Biochemist: Which surface of the target does this antibody Fv cover?

Structural biologist: A patch of helices and adjoining loops on the carrier domain of nonribosomal peptide synthetase 5 from Aspergillus fumigatus, where basic side chains sit among hydrophobic ones. The complexes are computer models, so every structure and outcome is predicted rather than measured.

Biochemist: The target sequence is ERGLGAVESVRRGLSHVLRLPESQILPASSFRHLGGHSLAAVMLVSVLRRMGFGISVAEVLLLDTVENIAAAVVELS

The starting Fv is VH: QVQLQESGAEVMKPGASVKISCKATGYSISDHKIEWMKQRPGGGLEYIGEIDIEYDIIYYNEKFKGKATFTADTSSNTAYMQLSSLTSEDSAVYYCARLTWDDGYWGQGTTLTVSS VL: DIELTQSPATLSVTPGDSVSLSCRASQSIGDRLHWYQQKSHEPPRLLIKYASTLQSGIPSRFSGSGSGTDFTLSINSVETEDFGMYFCGQLLQLPLTFGGGTKLEIK

The two are predicted to dock like this:
């Protein structure tokens, strides 16, 4: 099971943006509690876009948890 | 064995521009951010900004907007920082770095002297 | 910006002494505080990551503690190669910031 699904892509993106090991980023983890802020959200949106997922900065900040963000992304083609 | 090799020391006149290089070995600069730092003699480290080639993101610390410009050449695995409109306040050692959650690698530093 | 304040500015000791260096953050940063060593004419070297995790290859006489705003780097039985500058740094928020440093020098 090696796919880059939405949850895994959000975890990897957060690991990159926030400089955290993926093991510390769980589906219930909060973007804000992990140290996320508006600039980090902008960067996450850019990273997810390169992974093939669309989401807005406002959605990242509003939805906050990994699982909620992952549920809101749109696959890009 | 990740290494960051910077270009050599520079002596410049006020008003000139300089381009400092940072060549990476042991990994591709497309896989990790490159940070740039300034350190004046006897002083602390000051973050200039970073370039993230993989995700096409560049961030400049507000203090250095208009002063520093980051570029990179993936074919030579080299990142660059250009400093423009040099003044004596730009005299410092400049470092490139790769700072991840797991490790931190720093170039050897490039000494810039700006003298009238 | 997250300001990091280090104290003392200079610490003069004899090899074999044990020392503690302080770093204070202007706001809570959890455990996202890293310690670097810088010897004369050399780049910084990572010693401690995430407040207390010893970097691979660093001698066990180095240790870190603290969370939130107050952090400590400890060196048990200072050796001659330990003299130099020590910086704390935070990689949590942009712009990245570093403390002003503590110089560890021989008495």
């Amino acid at each position: 099971e090696r796919g880059l699904g939405a949850v895994e892509s959000v975890r990897r993106g957060l690991s990159h943006v926030l400089r955290l090991p993926e093991s510390q980023i769980l589906p219930a983890s909060s973007f804000r509690h992990l140290g996320g802020h508006s600039l980090a959200a902008v960067m996450l949106v850019s990273v997810l876009r390169r992974m093939g997922f669309g989401i807005s900065v406002a959605e990242v900040l509003l939805l906050d948890t990994v699982e909620n963000i992952a549920a809101a992304v749109v696959e890009l083609s | 064995q990740v290494q960051l090799q910077e270009s050599g020391a520079e002596v410049m006149k006020p008003g000139a521009s300089v381009k400092i290089s940072c060549k990476a070995t042991g990994y591709s600069i497309s896989d990790h951010k490159i940070e740039w730092m300034k350190q004046r003699p006897g002083g602390g480290l000051e973050y200039i900004g970073e370039i993230d080639i993989e995700y096409d993101i560049i961030y400049y610390n507000e203090k250095f907007k208009g002063k520093a410009t980051f570029t990179a050449d993936t074919s030579s695995n080299t990142a660059y920082m250009q400093l423009s409109s040099l003044t004596s306040e730009d005299s410092a050692v400049y470092y490139c770095a790769r700072l991840t959650w797991d490790d931190g690698y720093w170039g050897q530093g490039t000494t810039l002297t700006v003298s009238s | 910006d997250i300001e990091l304040t280090q104290s003392p500015a200079t610490l003069s000791v004899t090899p074999g002494d044990s020392v503690s260096l302080s770093c204070r953050a202007s706001q809570s940063i959890g455990d996202r505080l890293h310690w670097y060593q810088q010897k004369s004419h050399e780049p910084p070297r990572l010693l401690i990551k995430y407040a207390s995790t010893l970097q691979s290859g660093i001698p066990s006489r180095f240790s870190g503690s603290g969370s939130g705003t107050d952090f400590t780097l400890s060196i048990n039985s200072v050796e001659t190669e330990d003299f130099g500058m020590y910086f704390c740094g935070q990689l949590l928020q942009l712009p990245l910031t570093f403390g002003g440093g503590t110089k560890l020098e021989i008495k």

I mark heavy- and light-chain residues H: and L:, numbered sequentially along each chain, and leave target residues unprefixed. What does L:R32L do?

Structural biologist: It is predicted to diminish binding sharply. In CDR-L1, L:R32 rests against L20 and hydrogen-bonds to the backbone of L34. Leucine cannot make that bond, which may explain the loss, but the mutant has no reliable pose to inspect. The arginine stays.

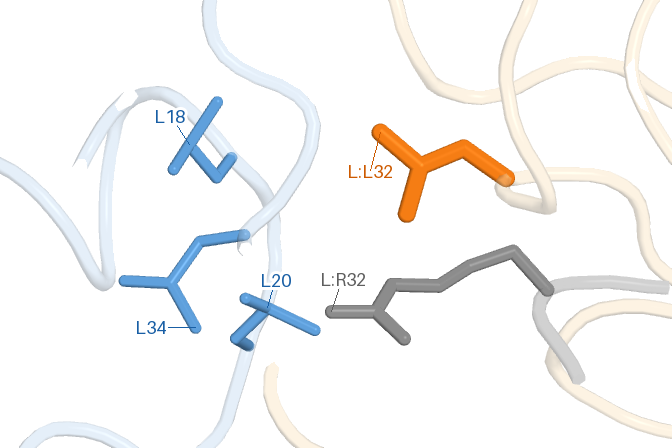
L:R32L beside target L18, L20 and L34, with the old side chain gray, the new one orange and target residues blue. Each close-up shows one of several predicted models, with close polar atoms joined by dashes; a bond that most other predictions lack is treated as absent in the text.

Biochemist: And L:Q55M?

Structural biologist: Predicted binding is essentially unchanged. Neither side chain at this CDR-L2 position makes a lasting contact with the target, so the starting design stands.

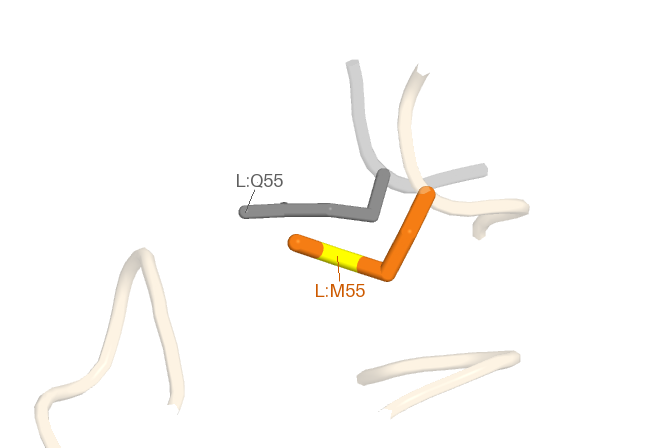
L:Q55M, with no target residue near enough to draw.

Biochemist: What about H:E54K?

Structural biologist: That substitution is predicted to boost binding. This CDR-H2 residue keeps its backbone hydrogen bond to R50, and the lysine adds a salt bridge with E1. The new charge pair is the likely benefit, and H:E54K is carried forward.

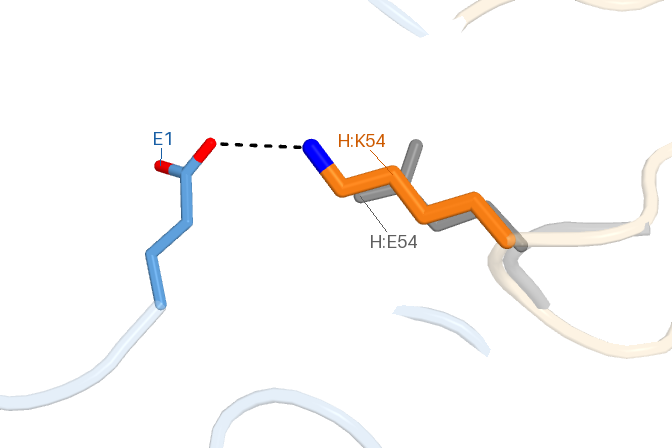
H:E54K with target E1.

Biochemist: How does L:Y50R compare with that design?

Structural biologist: It is predicted to bind far more weakly. The CDR-L2 tyrosine hydrogen-bonds to the backbone of R19, whereas arginine finds no stable partner. H:D52 gains packing against H16, but H:K54 loses its bond to R50. A flexible cation probably suits the R19–L20–P21 loop, which is basic and hydrophobic, less well than a ring does. Tyrosine remains.

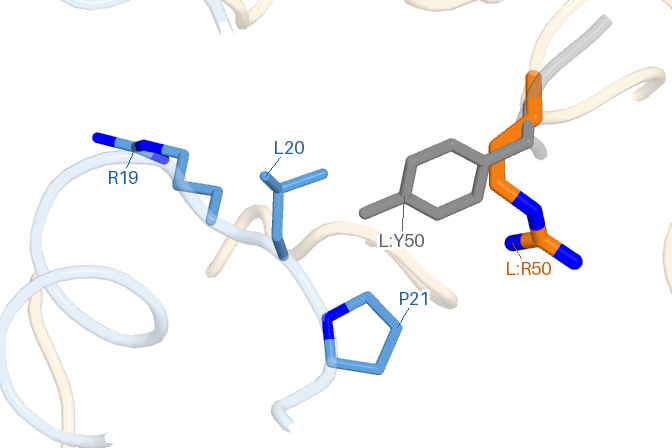
L:Y50R with target R19, L20 and P21.

Biochemist: What happens with H:Y55K?

Structural biologist: It is predicted to destabilize the complex severely, and is dropped. The ring of H:Y55, in CDR-H2, lies against H16, V47 and R50. Lysine presumably gives up that broad surface while bringing positive charge near R50, although its pose is too uncertain to confirm this.

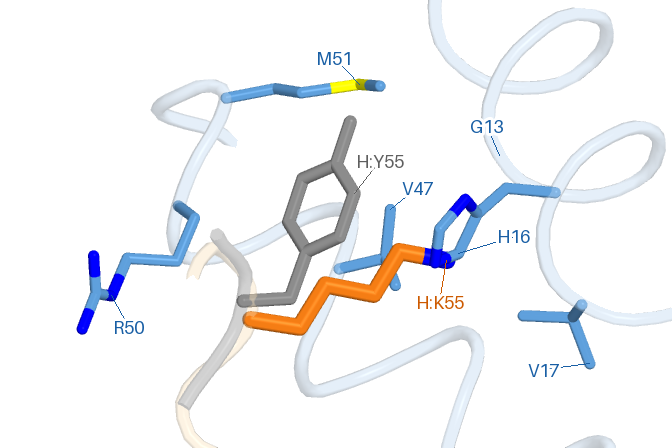
H:Y55K laid onto the earlier design's pose, with target residues including H16, V47 and R50.

Biochemist: And H:K33R?

Structural biologist: This mutant is predicted to bind more tightly. The CDR-H1 lysine packs against H16, close to the like charge of R19. Arginine shares that proximity, but hydrogen-bonds to H16, including its backbone, and packs against both residues. Its flat guanidinium group, rich in hydrogen-bond donors, seems to outweigh any repulsion. H:K33R joins H:E54K in the best design so far.

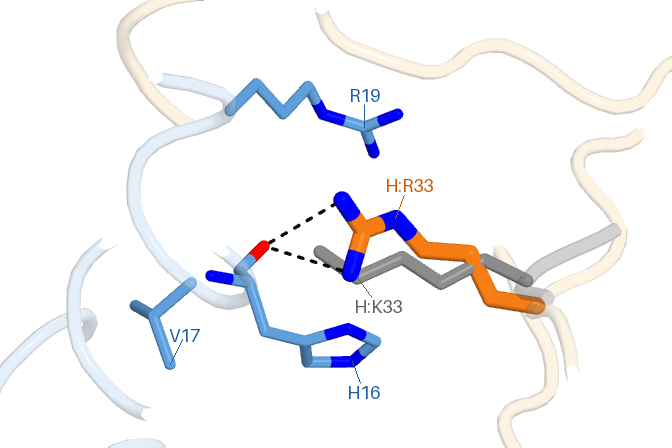
H:K33R with target H16, V17 and R19.

Biochemist: What does H:D56F do?

Structural biologist: It leaves predicted binding about where it is. This CDR-H2 position trades a salt bridge with R50 for packing against the same arginine. The two may be of similar worth, and aspartate stays.

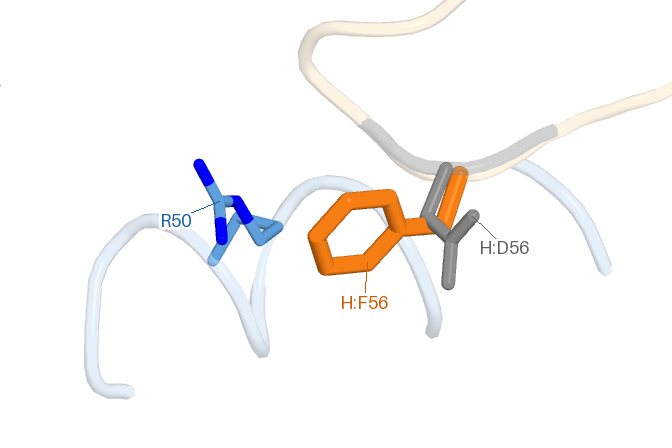
H:D56F with target R50.

Biochemist: And its neighbor, with H:I57V?

Structural biologist: That is predicted to diminish binding. Isoleucine sits against the helical residues M43 and S46, while valine, one carbon smaller, only grazes them. The extra reach appears to matter, so isoleucine is retained.

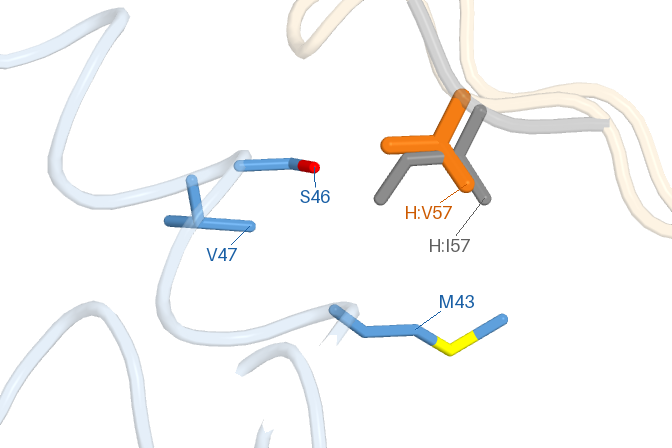
H:I57V with target M43, S46 and V47.

Biochemist: How about L:Y50F?

Structural biologist: It is predicted to stabilize the complex. Removing the hydroxyl costs the hydrogen bond to the R19 backbone, but the ring now packs against L20 and P21. Both arginine and phenylalanine lose that bond, with opposite outcomes, so nonpolar contact with the loop seems to be what counts. The best design so far now carries H:K33R+H:E54K+L:Y50F.

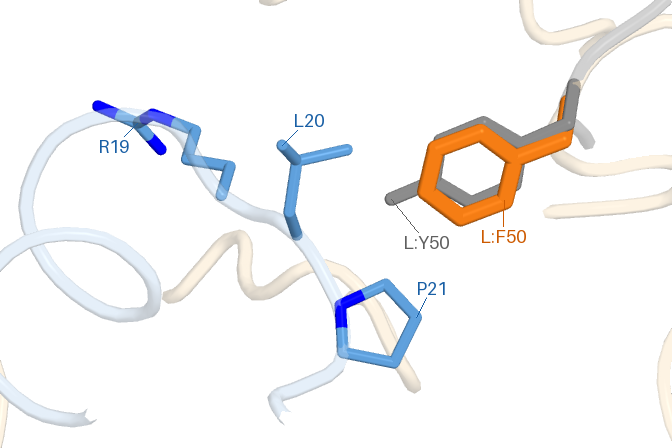
L:Y50F with target R19, L20 and P21.

Biochemist: What does H:R33K do in that background?

Structural biologist: The reversion is predicted to diminish binding greatly. Lysine hydrogen-bonds to S15 instead of engaging H16 and R19. The pose shifts, with H:Y59 losing M43 and L:F50 losing P21. Since the charge is the same, arginine's shape and hydrogen bonding probably help hold both chains in place. It stays.

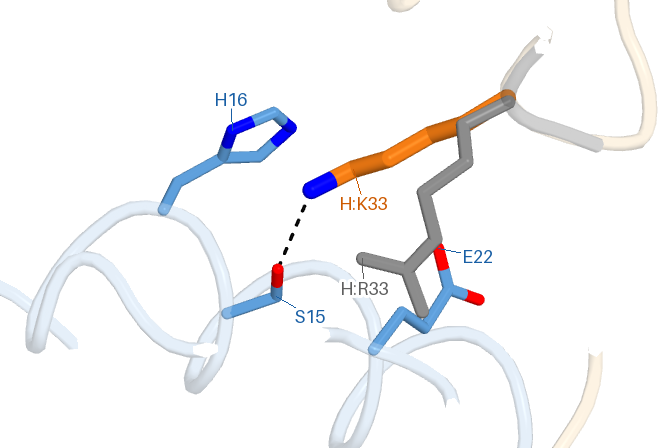
H:R33K, with the old binder laid onto the new pose, beside target S15, H16 and E22.

Biochemist: And H:D56F, now that L:F50 is present?

Structural biologist: Again, predicted binding hardly moves. The aspartate now only brushes R50, and phenylalanine packs against it, yet the added contact brings no clear gain. The substitution is not adopted.

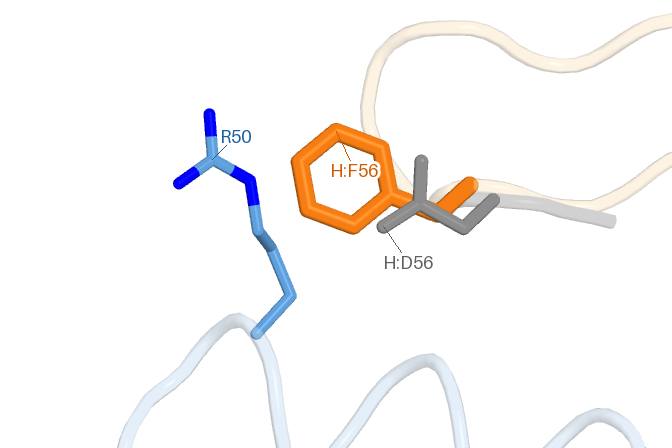
H:D56F in the updated design, with target R50.

Biochemist: What about H:Y55P?

Structural biologist: The mutant is predicted to bind more weakly. Proline contacts S46 and V47 but lacks tyrosine's contacts with H16 and R50, and H:Y59 loses M43. Together with the lysine result, this suggests that the site wants a large ring spanning H16, V47 and R50. Tyrosine is kept.

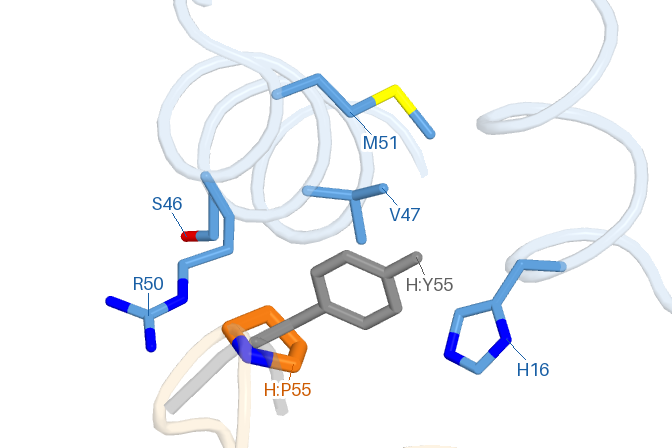
H:Y55P with target residues including H16, S46, V47 and R50.

Biochemist: And L:L96I?

Structural biologist: No real change in binding is predicted. Leucine, in CDR-L3, leans on R19, while its isomer makes only glancing contact. That packing seems to contribute little, and leucine remains.

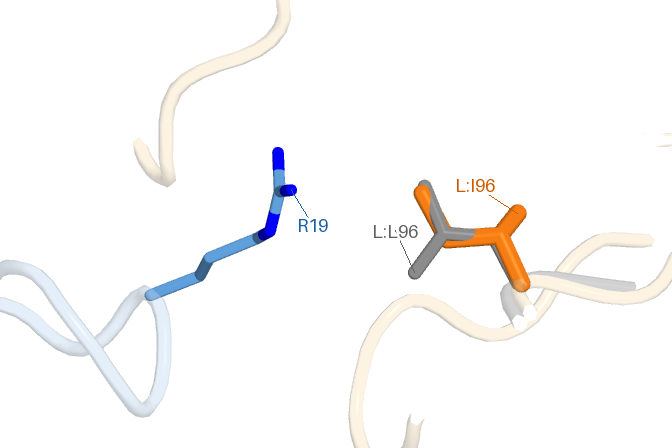
L:L96I with target R19.

Biochemist: What comes of H:D52G?

Structural biologist: It is predicted to destabilize the complex. The aspartate hydrogen-bonds to H16, whereas glycine makes no lasting contact. Elsewhere in CDR-H2, H:Y55 gains a backbone hydrogen bond to S46, but H:I57 loses S46 and H:Y59 loses M43. Aspartate may therefore both hold the histidine and steady the loop, and it stays.

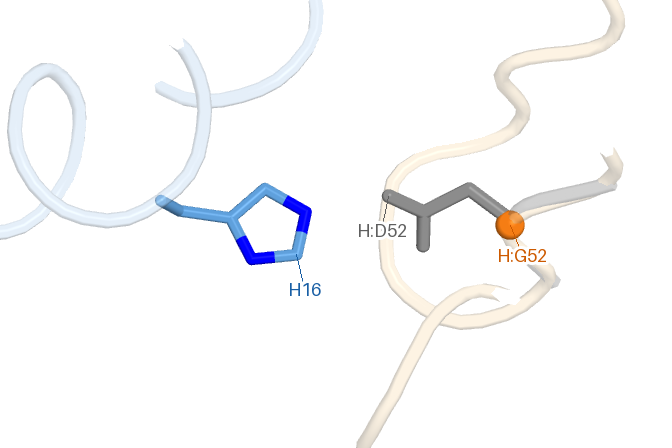
H:D52G with target H16.

Biochemist: And H:D56E?

Structural biologist: Binding is predicted to stay much the same, so nothing is carried forward. Aspartate's faint contact with R50 gives way to no persistent contact for glutamate. H:Y59 loses M43 here too, which suggests that this loss alone does not explain the weaker mutants.

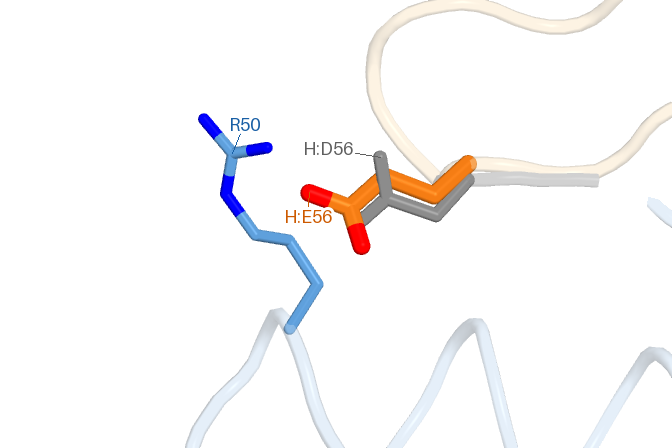
H:D56E with target R50.

Biochemist: Which design is best overall?

Structural biologist: H:K33R+H:E54K+L:Y50F, which is predicted to bind far more tightly than the starting Fv and has a confidently modeled interface. Its sequence is VH: QVQLQESGAEVMKPGASVKISCKATGYSISDHRIEWMKQRPGGGLEYIGEIDIKYDIIYYNEKFKGKATFTADTSSNTAYMQLSSLTSEDSAVYYCARLTWDDGYWGQGTTLTVSS VL: DIELTQSPATLSVTPGDSVSLSCRASQSIGDRLHWYQQKSHEPPRLLIKFASTLQSGIPSRFSGSGSGTDFTLSINSVETEDFGMYFCGQLLQLPLTFGGGTKLEIK

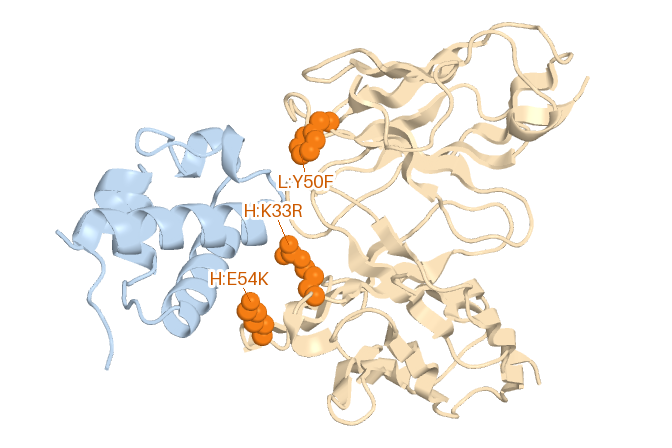
The whole final complex, with the target pale blue, the binder pale orange and side chains that differ from the start as orange spheres.

Biochemist: So what does this target want from a binder?

Structural biologist: The predictions favor surrounding R19. H:E35 and H:E50 form salt bridges with it, H:L99 bonds to it through the backbone, and H:W101 and L:L91 pack against it, though none of these is varied here. Next to it, H16 is best served by arginine at H:33 and the hydrogen-bonding aspartate at H:52.

They also favor a nonpolar ring at L:50 against L20 and P21, arginine at L:32 to reach the target's backbone, a large aromatic at H:55, and isoleucine's reach at H:57. Lysine is preferred to glutamate at H:54, although its salt bridge with E1 is absent from the final model, leaving the reason uncertain. H:56, L:55 and L:96 tolerate the substitutions tried.

The predictions argue against replacing the rings at H:55 and L:50 with flexible cations, shrinking H:52, H:55 or H:57, and giving up either arginine, even for lysine at H:33.